# Shaping a minibinder against an ester cyclase

The target is an ester cyclase from Solirubrobacter, or possibly one domain of it: MTNTALVHRYLEAWNTGDLDAFDALIAPDYVNHSPGLPDPQPGPEGLKPIVAAMRRDTPDLRFELLRIVDGGDHVCVHTRVHPFNALQMQIERIHDDQIAEHWRVTQP

The starting design is a 91-residue minibinder: MTRNEELYLDMQELAKSLKAAVKKVTGSEEYAQKAYDKMSEVIEKAKDDMDMADVLLKLVVTVEENVPEEYSADVLAENILDMAELIKKYQ

The site lies mostly on the target's strands, where hydrophobic Val69, Leu87, Met89, Ile91, Trp103 and Val105 mix with polar Arg67, His74 and His78. The binder meets this surface with helices 3 and 4.

All structures and outcomes here come from computation, with nothing measured in the laboratory. Each candidate makes replacements in the incumbent, the best binder so far, and is compared with it.

## Candidate 1

Are Glu64 to Asp, Ala73 to Phe, Ala84 to Phe and Ile87 to Leu together expected to keep, gain or lose binding?

They are likely to lose a great deal, and the model cannot place the binder reliably. In the starting design, Glu64 pairs with target Arg67 and His78, which a shorter Asp may struggle to reach. Ala84 and Ile87 both lie against target Trp103, where Phe and Leu could fit poorly. No single replacement can be blamed.

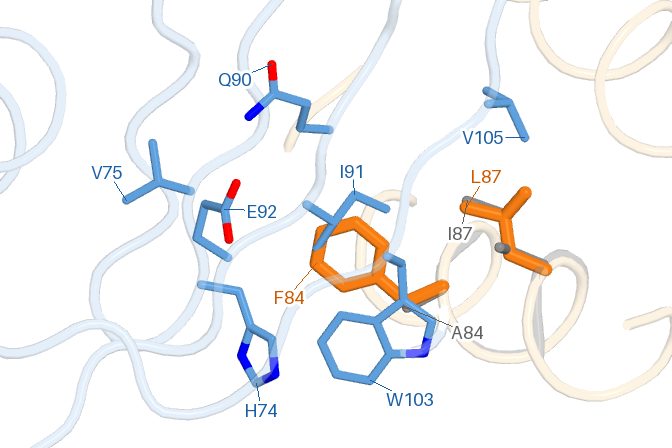
Ala84 to Phe and Ile87 to Leu, laid onto the earlier pose near target Ile91, Trp103 and Val105, with old side chains gray, new ones orange and target residues blue. These views use one predicted model apiece and draw its polar contacts as dashes; only those that persist from model to model count as bonds in the text.

## Candidate 2

What is the predicted effect on binding of Leu56 to Ile, Glu69 to Val, Ile80 to Val and Ile87 to Val?

Negative, and strongly so, with no dependable complex emerging. Ile80 normally covers target His74, Cys76 and Ile91, while Ile87 covers target Trp103 and Val105. Valine removes a carbon from each, plausibly leaving gaps, although the other replacements may also contribute.

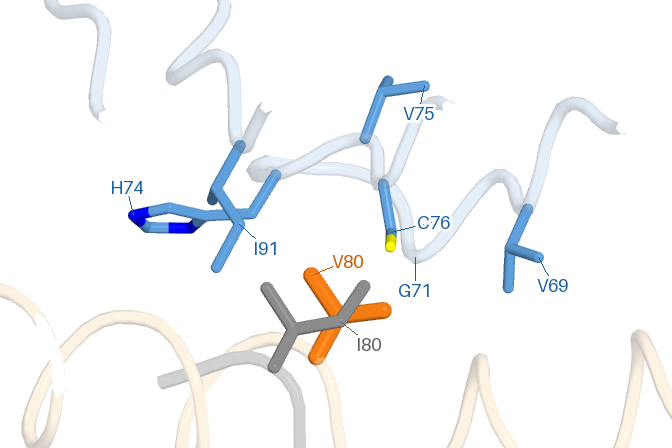
Ile80 to Val, with target His74, Cys76 and Ile91.

## Candidate 3

Is combining Asp51 to Ser, Ala53 to Asn, Asp54 to Glu and Ile80 to Val predicted to favour binding?

No, it is very unfavourable, and the binder's position becomes uncertain. Ala53 rests against target Val105, a greasy neighbour for a polar Asn, and Asp54 lies against target Pro108. Val80 recurs, which casts suspicion on it without isolating its effect.

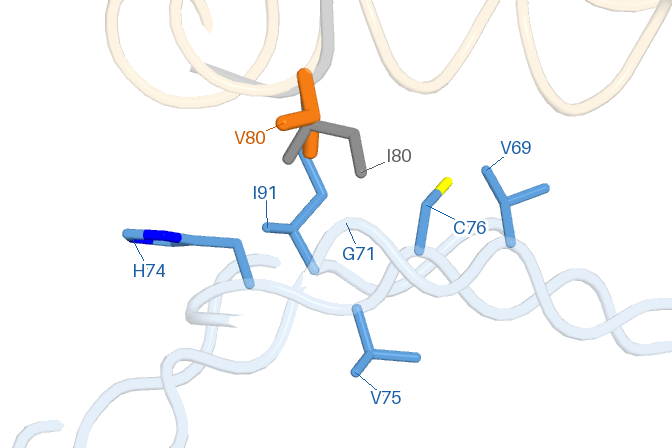
Ile80 to Val, laid onto the earlier pose beside target His74, Cys76 and Ile91.

## Candidate 4

Imagine a binder differing only by Val61 to Asp, Ala73 to Asn, Ala84 to Leu and Lys88 to Glu. How would its affinity compare?

Its predicted affinity is much higher, and it becomes the incumbent, carrying all four replacements forward. Where Ala73 only grazed the target, Asn73 hydrogen-bonds to target Arg67 and the backbone of Ile68. Leu84 gives up alanine's backbone hydrogen bond to target Trp103 but offers a larger hydrophobic side chain to that ring and to Ile91. Position 88 trades lysine's contact with target His33 for a glutamate that leans on Trp103 and hydrogen-bonds to it. Asp61 finds no lasting partner.

Helix 3 also adjusts: Asp54 gains a hydrogen bond to target Gln107, while Leu56 and Leu57 leave target Val105. The new polar bonds and fuller packing probably share the credit.

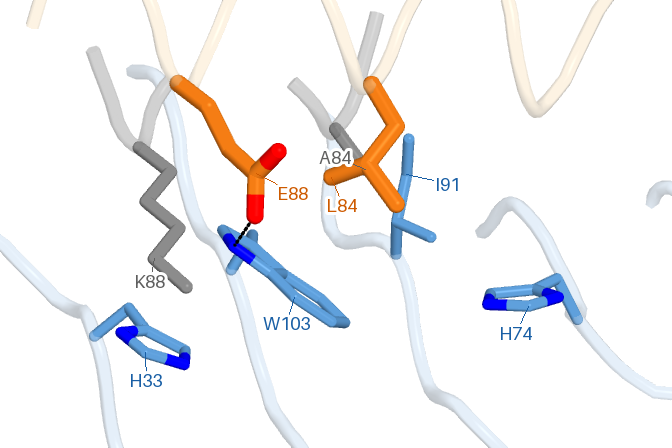
Ala84 to Leu and Lys88 to Glu, with target His33, Ile91 and Trp103.

## Candidate 5

Would you expect Met52 to Ser, Leu57 to His, Val60 to Pro and Glu64 to Arg to help the binder engage?

No, they should hinder it severely, and no trustworthy arrangement is found. Met52 and Leu57 supply hydrophobic cover for target Val105 and Leu87, respectively, which polar replacements would weaken. Proline may kink helix 3, and Arg64 would face target Arg67 with a like charge in place of a salt bridge.

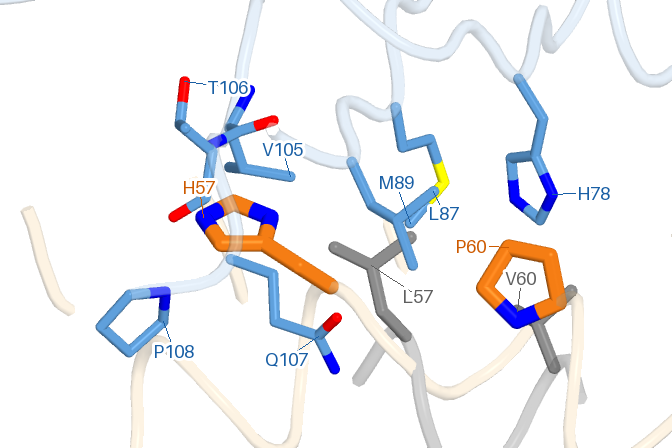
Leu57 to His and Val60 to Pro, laid onto the earlier pose near target His78, Leu87 and Met89.

## Candidate 6

Should binding hold, rise or fall with Ala77 to Leu, Leu84 to Phe, Ile87 to Phe and Glu88 to Asp?

It is predicted to fall sharply, leaving the docking unresolved. Leu84 and Ile87 already share target Ile91 and Trp103, so two rigid rings may overcrowd that patch. The shorter Asp88 might also miss the hydrogen bond to Trp103.

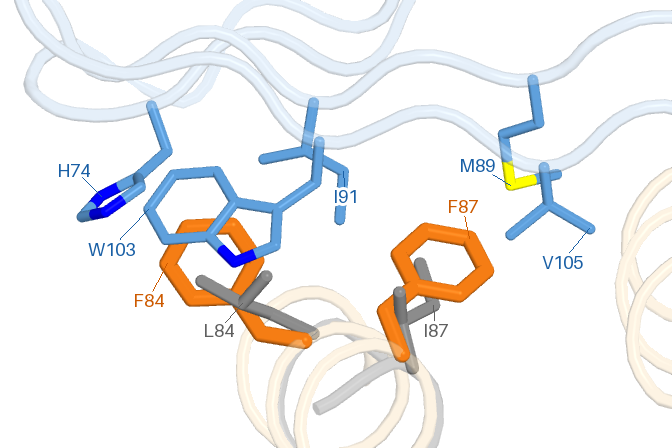
Ile87 to Phe and Leu84 to Phe, with target Ile91, Trp103 and Val105.

## Candidate 7

What is the computed effect on binding of Lys58 to Gly with Leu76 to Trp?

Strongly negative. Trp76 touches target Val69 just as leucine did, so its bulk brings no new partner. Gly58 drops a faint contact with target Gln107, while Asp51 and Asp54 lose target Pro108 and Met52 loses target Val105. Glycine may loosen helix 3, or tryptophan may displace the binder.

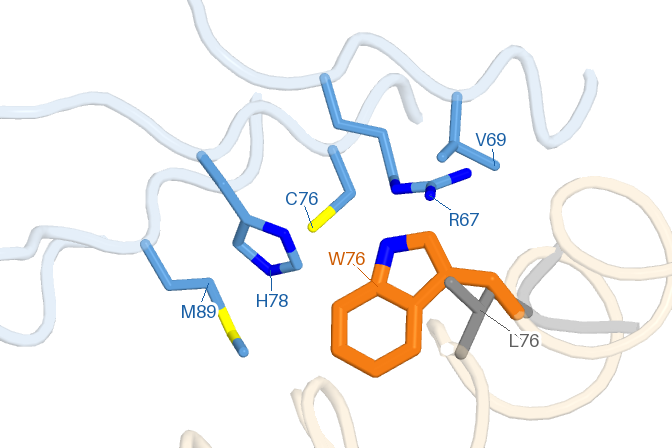
Leu76 to Trp, with target Arg67, Val69 and Cys76.

## Candidate 8

Are Leu81 to Phe and Leu84 to Gln a favourable pair for binding?

No, they are predicted to be unfavourable. Phe81 fails to keep leucine's contact with target His74. Gln84 still lies against target Ile91 and Trp103, but a polar amide probably suits that hydrophobic patch less well. Farther away, Asp54 loses its hydrogen bond to target Gln107, although Leu57 regains target Val105.

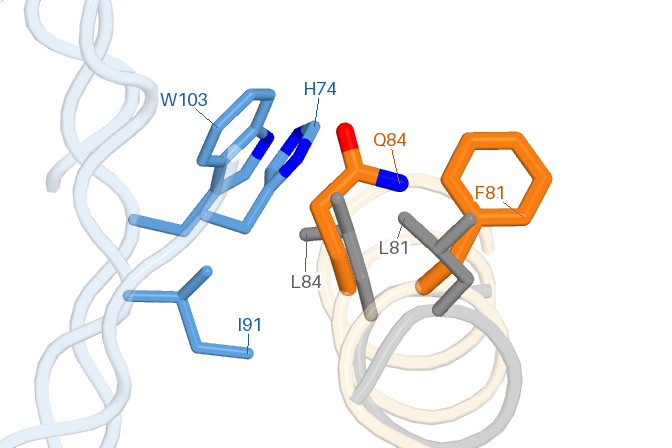
Leu84 to Gln and Leu81 to Phe, with target His74, Ile91 and Trp103.

## Candidate 9

Suppose the binder carries Asp54 to Met and Ala77 to Thr. How does its affinity compare with the incumbent's?

It is modelled as much lower. Asp54 hydrogen-bonds to target Gln107 and rests against Pro108, whereas Met54 merely brushes Gln107. Asp51 also slips off target Pro108. Thr77 stays as marginal as alanine was, so the visible damage lies at the start of helix 3, though the two effects cannot be separated.

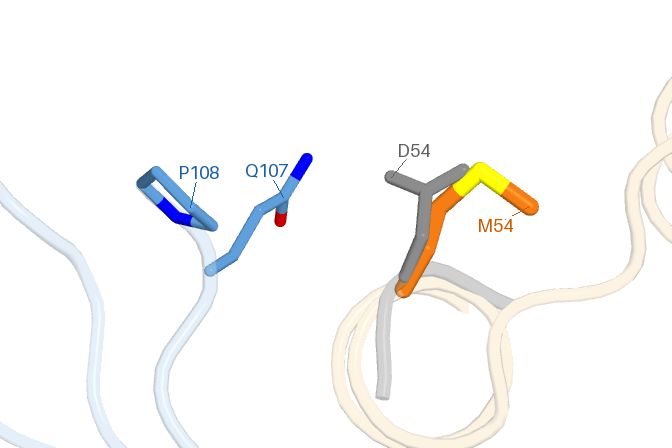
Asp54 to Met, with target Gln107 and Pro108.

## Candidate 10

Would Ala53 to Ser, Leu57 to Gly, Glu64 to Gln and Ile87 to Val help engagement?

No, they should greatly hinder it, and the model settles on no credible fit. Glycine removes the side chain that spans target Leu87, Met89 and Gln107. Gln64 cannot form a salt bridge with target Arg67, and Val87 offers less surface to target Trp103. Any of these losses could matter.

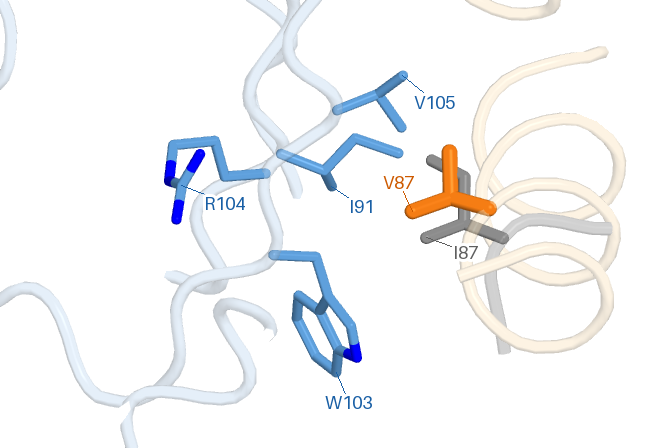
Ile87 to Val, with target Ile91, Trp103 and Val105.

## Candidate 11

Is binding likely to be kept, gained or lost with Asp54 to Asn, Leu56 to Phe, Ala77 to Glu and Gln91 to Leu?

A large loss is predicted, with no reliable placement. Glu77 would bring negative charge near target Asp70, and Phe56 may crowd target Met89. Gln91 lies against target Pro35 and hydrogen-bonds to the backbone of target Arg104, a bond that a leucine side chain cannot make.

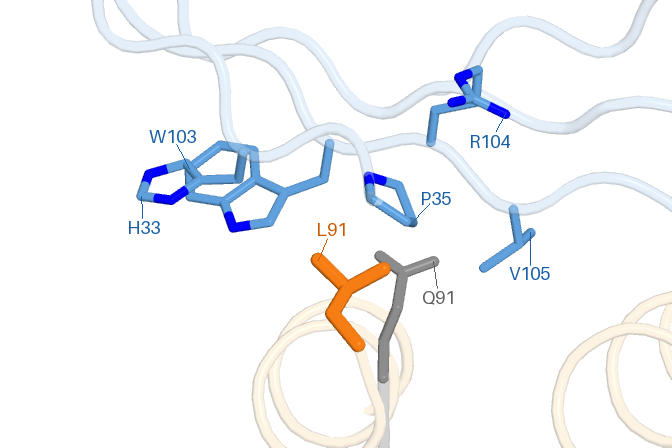
Gln91 to Leu, with target His33, Pro35 and Arg104.

## Candidate 12

How would you sum up the predicted effect of Leu57 to Val, Glu64 to Arg, Leu76 to Ala and Glu88 to Ala?

Very negative, and the bound arrangement is left in doubt. Smaller side chains at 57, 76 and 88 would withdraw from target Leu87, Val69 and Trp103, respectively, and Ala88 cannot keep glutamate's hydrogen bond. Arg64 again risks repelling target Arg67.

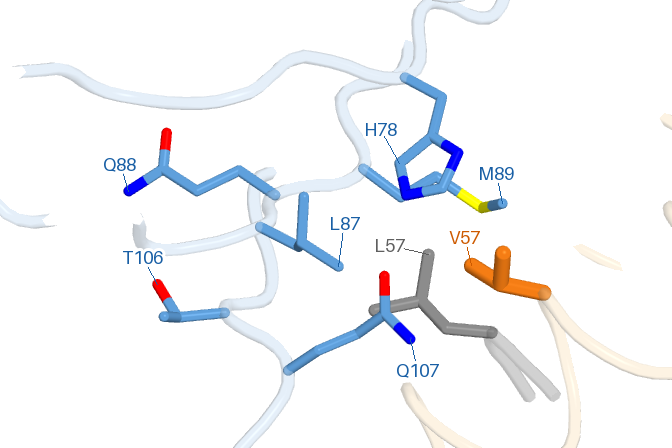
Leu57 to Val, with target Leu87, Met89 and Gln107.

## Candidate 13

Do Ala77 to Pro and Leu84 to Gly make a favourable change?

No, the prediction is highly unfavourable, with no convincing complex. Ala77 only skims target Val69, Asp70 and Gly71, but proline there could disrupt helix 4. Glycine also destabilises helices, and at 84 it strips the cover from target Ile91 and Trp103.

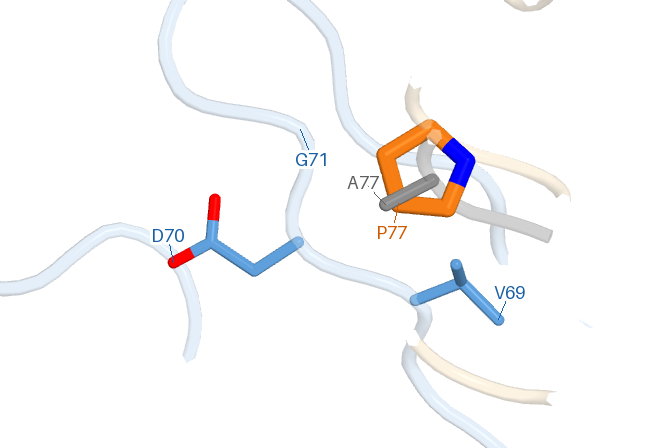
Ala77 to Pro, with target Val69, Asp70 and Gly71.

## Candidate 14

Picture the incumbent with Leu57 to Ile and Leu81 to Ile. Where would its affinity stand?

Lower, according to the model. Both isoleucines keep their predecessors' partners, and Ile57 adds target Gln88. However, Ser72 and Asn73 lose their hydrogen bonds to target Arg67, and Asn73 swaps the backbone of target Ile68 for that of Asp70. Branching closer to the backbone may shift the helices enough to disturb these distant bonds.

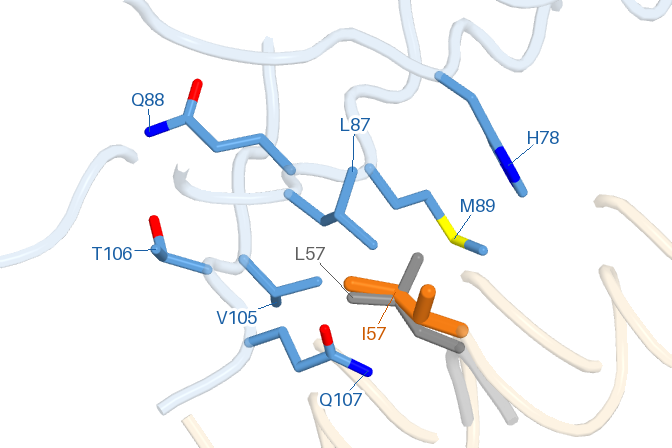
Leu57 to Ile, with target Leu87, Gln88, Met89 and Gln107.

## Candidate 15

Do you expect Val60 to Phe and Glu64 to Leu to help the binder engage?

Yes, they should help, and both pass into the new incumbent. Val60 touched only target His78, while Phe60 spreads across target Val69, Cys76, His78 and Met89. Leu64 gives up the salt bridge but still lies along target Arg67. Asp61 gains a hydrogen bond to target His78, and Ile80 loses target Val69. The ring's broad coverage plausibly outweighs these losses, though Phe60 is not tested alone.

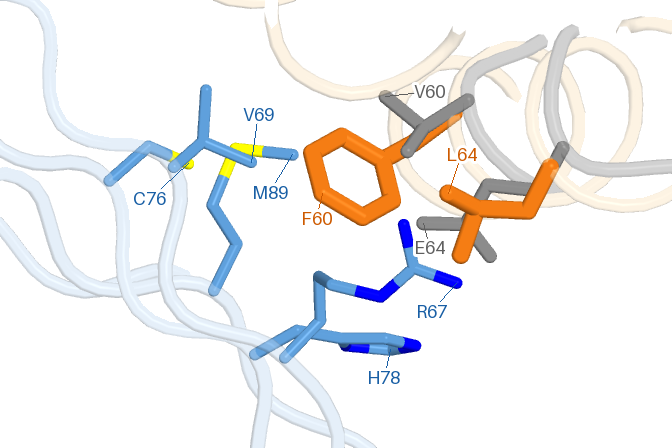
Val60 to Phe and Glu64 to Leu, with target Arg67, Val69, Cys76, His78 and Met89.

## Candidate 16

With Ser17 to Asn and Asp61 to Val, is the binder expected to keep, gain or lose binding?

It is likely to lose some. Position 17, in helix 1, has no lasting target contact either way. Val61 cannot make aspartate's hydrogen bond to target His78 and hardly reaches that residue, making it the likelier cause.

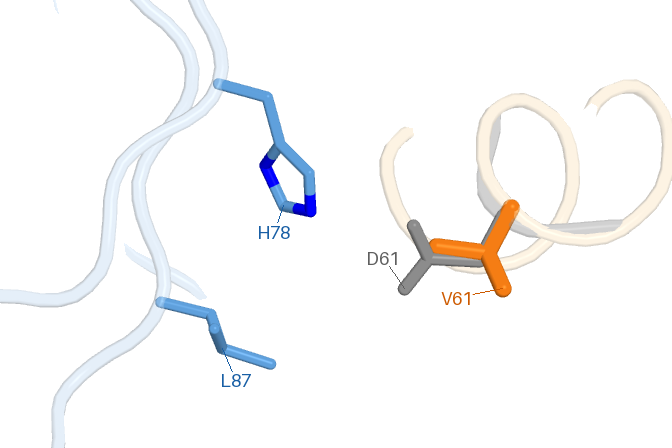
Asp61 to Val, with target His78 and Leu87.

## Candidate 17

What effect on binding is predicted for Asp51 to Asn and Ser72 to Val?

Neutral, so the incumbent stays. Asn51 keeps the contact with target Pro108. Val72 loses serine's hydrogen bond to target Arg67, but binder Glu69 forms a salt bridge there, perhaps compensating. Hydrogen bonds from Asp54 and Asp61 also disappear, as does the contact between Phe60 and target Cys76, and the contacts do not explain why this costs so little.

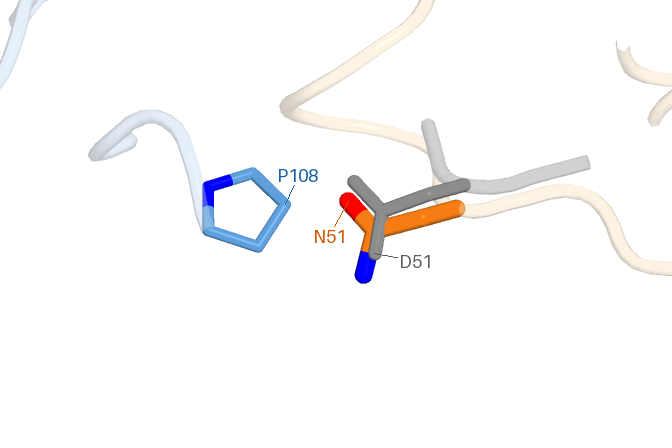
Asp51 to Asn, with target Pro108.

## The resulting design

The best design overall is candidate 15, which combines Val60 to Phe, Val61 to Asp, Glu64 to Leu, Ala73 to Asn, Ala84 to Leu and Lys88 to Glu. It is predicted to bind far better than the starting design, with a confidently modelled interface.

Its sequence is: MTRNEELYLDMQELAKSLKAAVKKVTGSEEYAQKAYDKMSEVIEKAKDDMDMADVLLKLFDTVLENVPEEYSNDVLAENILDMLELIEKYQ

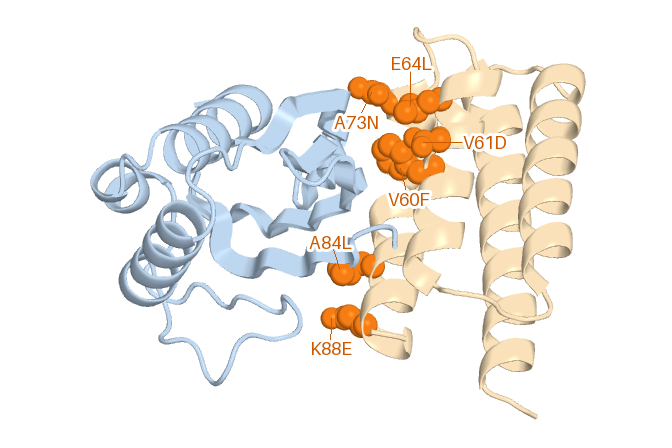
The whole final complex, with the target pale blue, the binder pale orange and side chains that differ from the start shown as orange spheres.

## What this target wants

The predictions favour hydrophobic side chains fitted closely to the target's strands. On binder helix 3, Leu56 and Leu57 cover target Met89, and an aromatic Phe60 spans target Val69, Cys76 and His78. On helix 4, Leu76 meets target Val69, Ile80 and Leu81 meet His74, and medium-sized aliphatic Leu84 and Ile87 cover Ile91 and Trp103.

Around this core, the predictions favour hydrogen-bonding residues: binder Asp54 for target Gln107, Asp61 for His78, Asn73 for Arg67, Glu88 for Trp103 and Gln91 for the Arg104 backbone. Positions 51 and 72 appear more tolerant, and the salt bridge at 64 is dispensable, at least alongside Phe60.

The computed results argue against proline or glycine in the binding helices, trimming the hydrophobic core, large rings at 76, 81, 84 or 87, and positive charge facing target Arg67. Because every candidate combines replacements, these preferences remain inferences about the individual positions.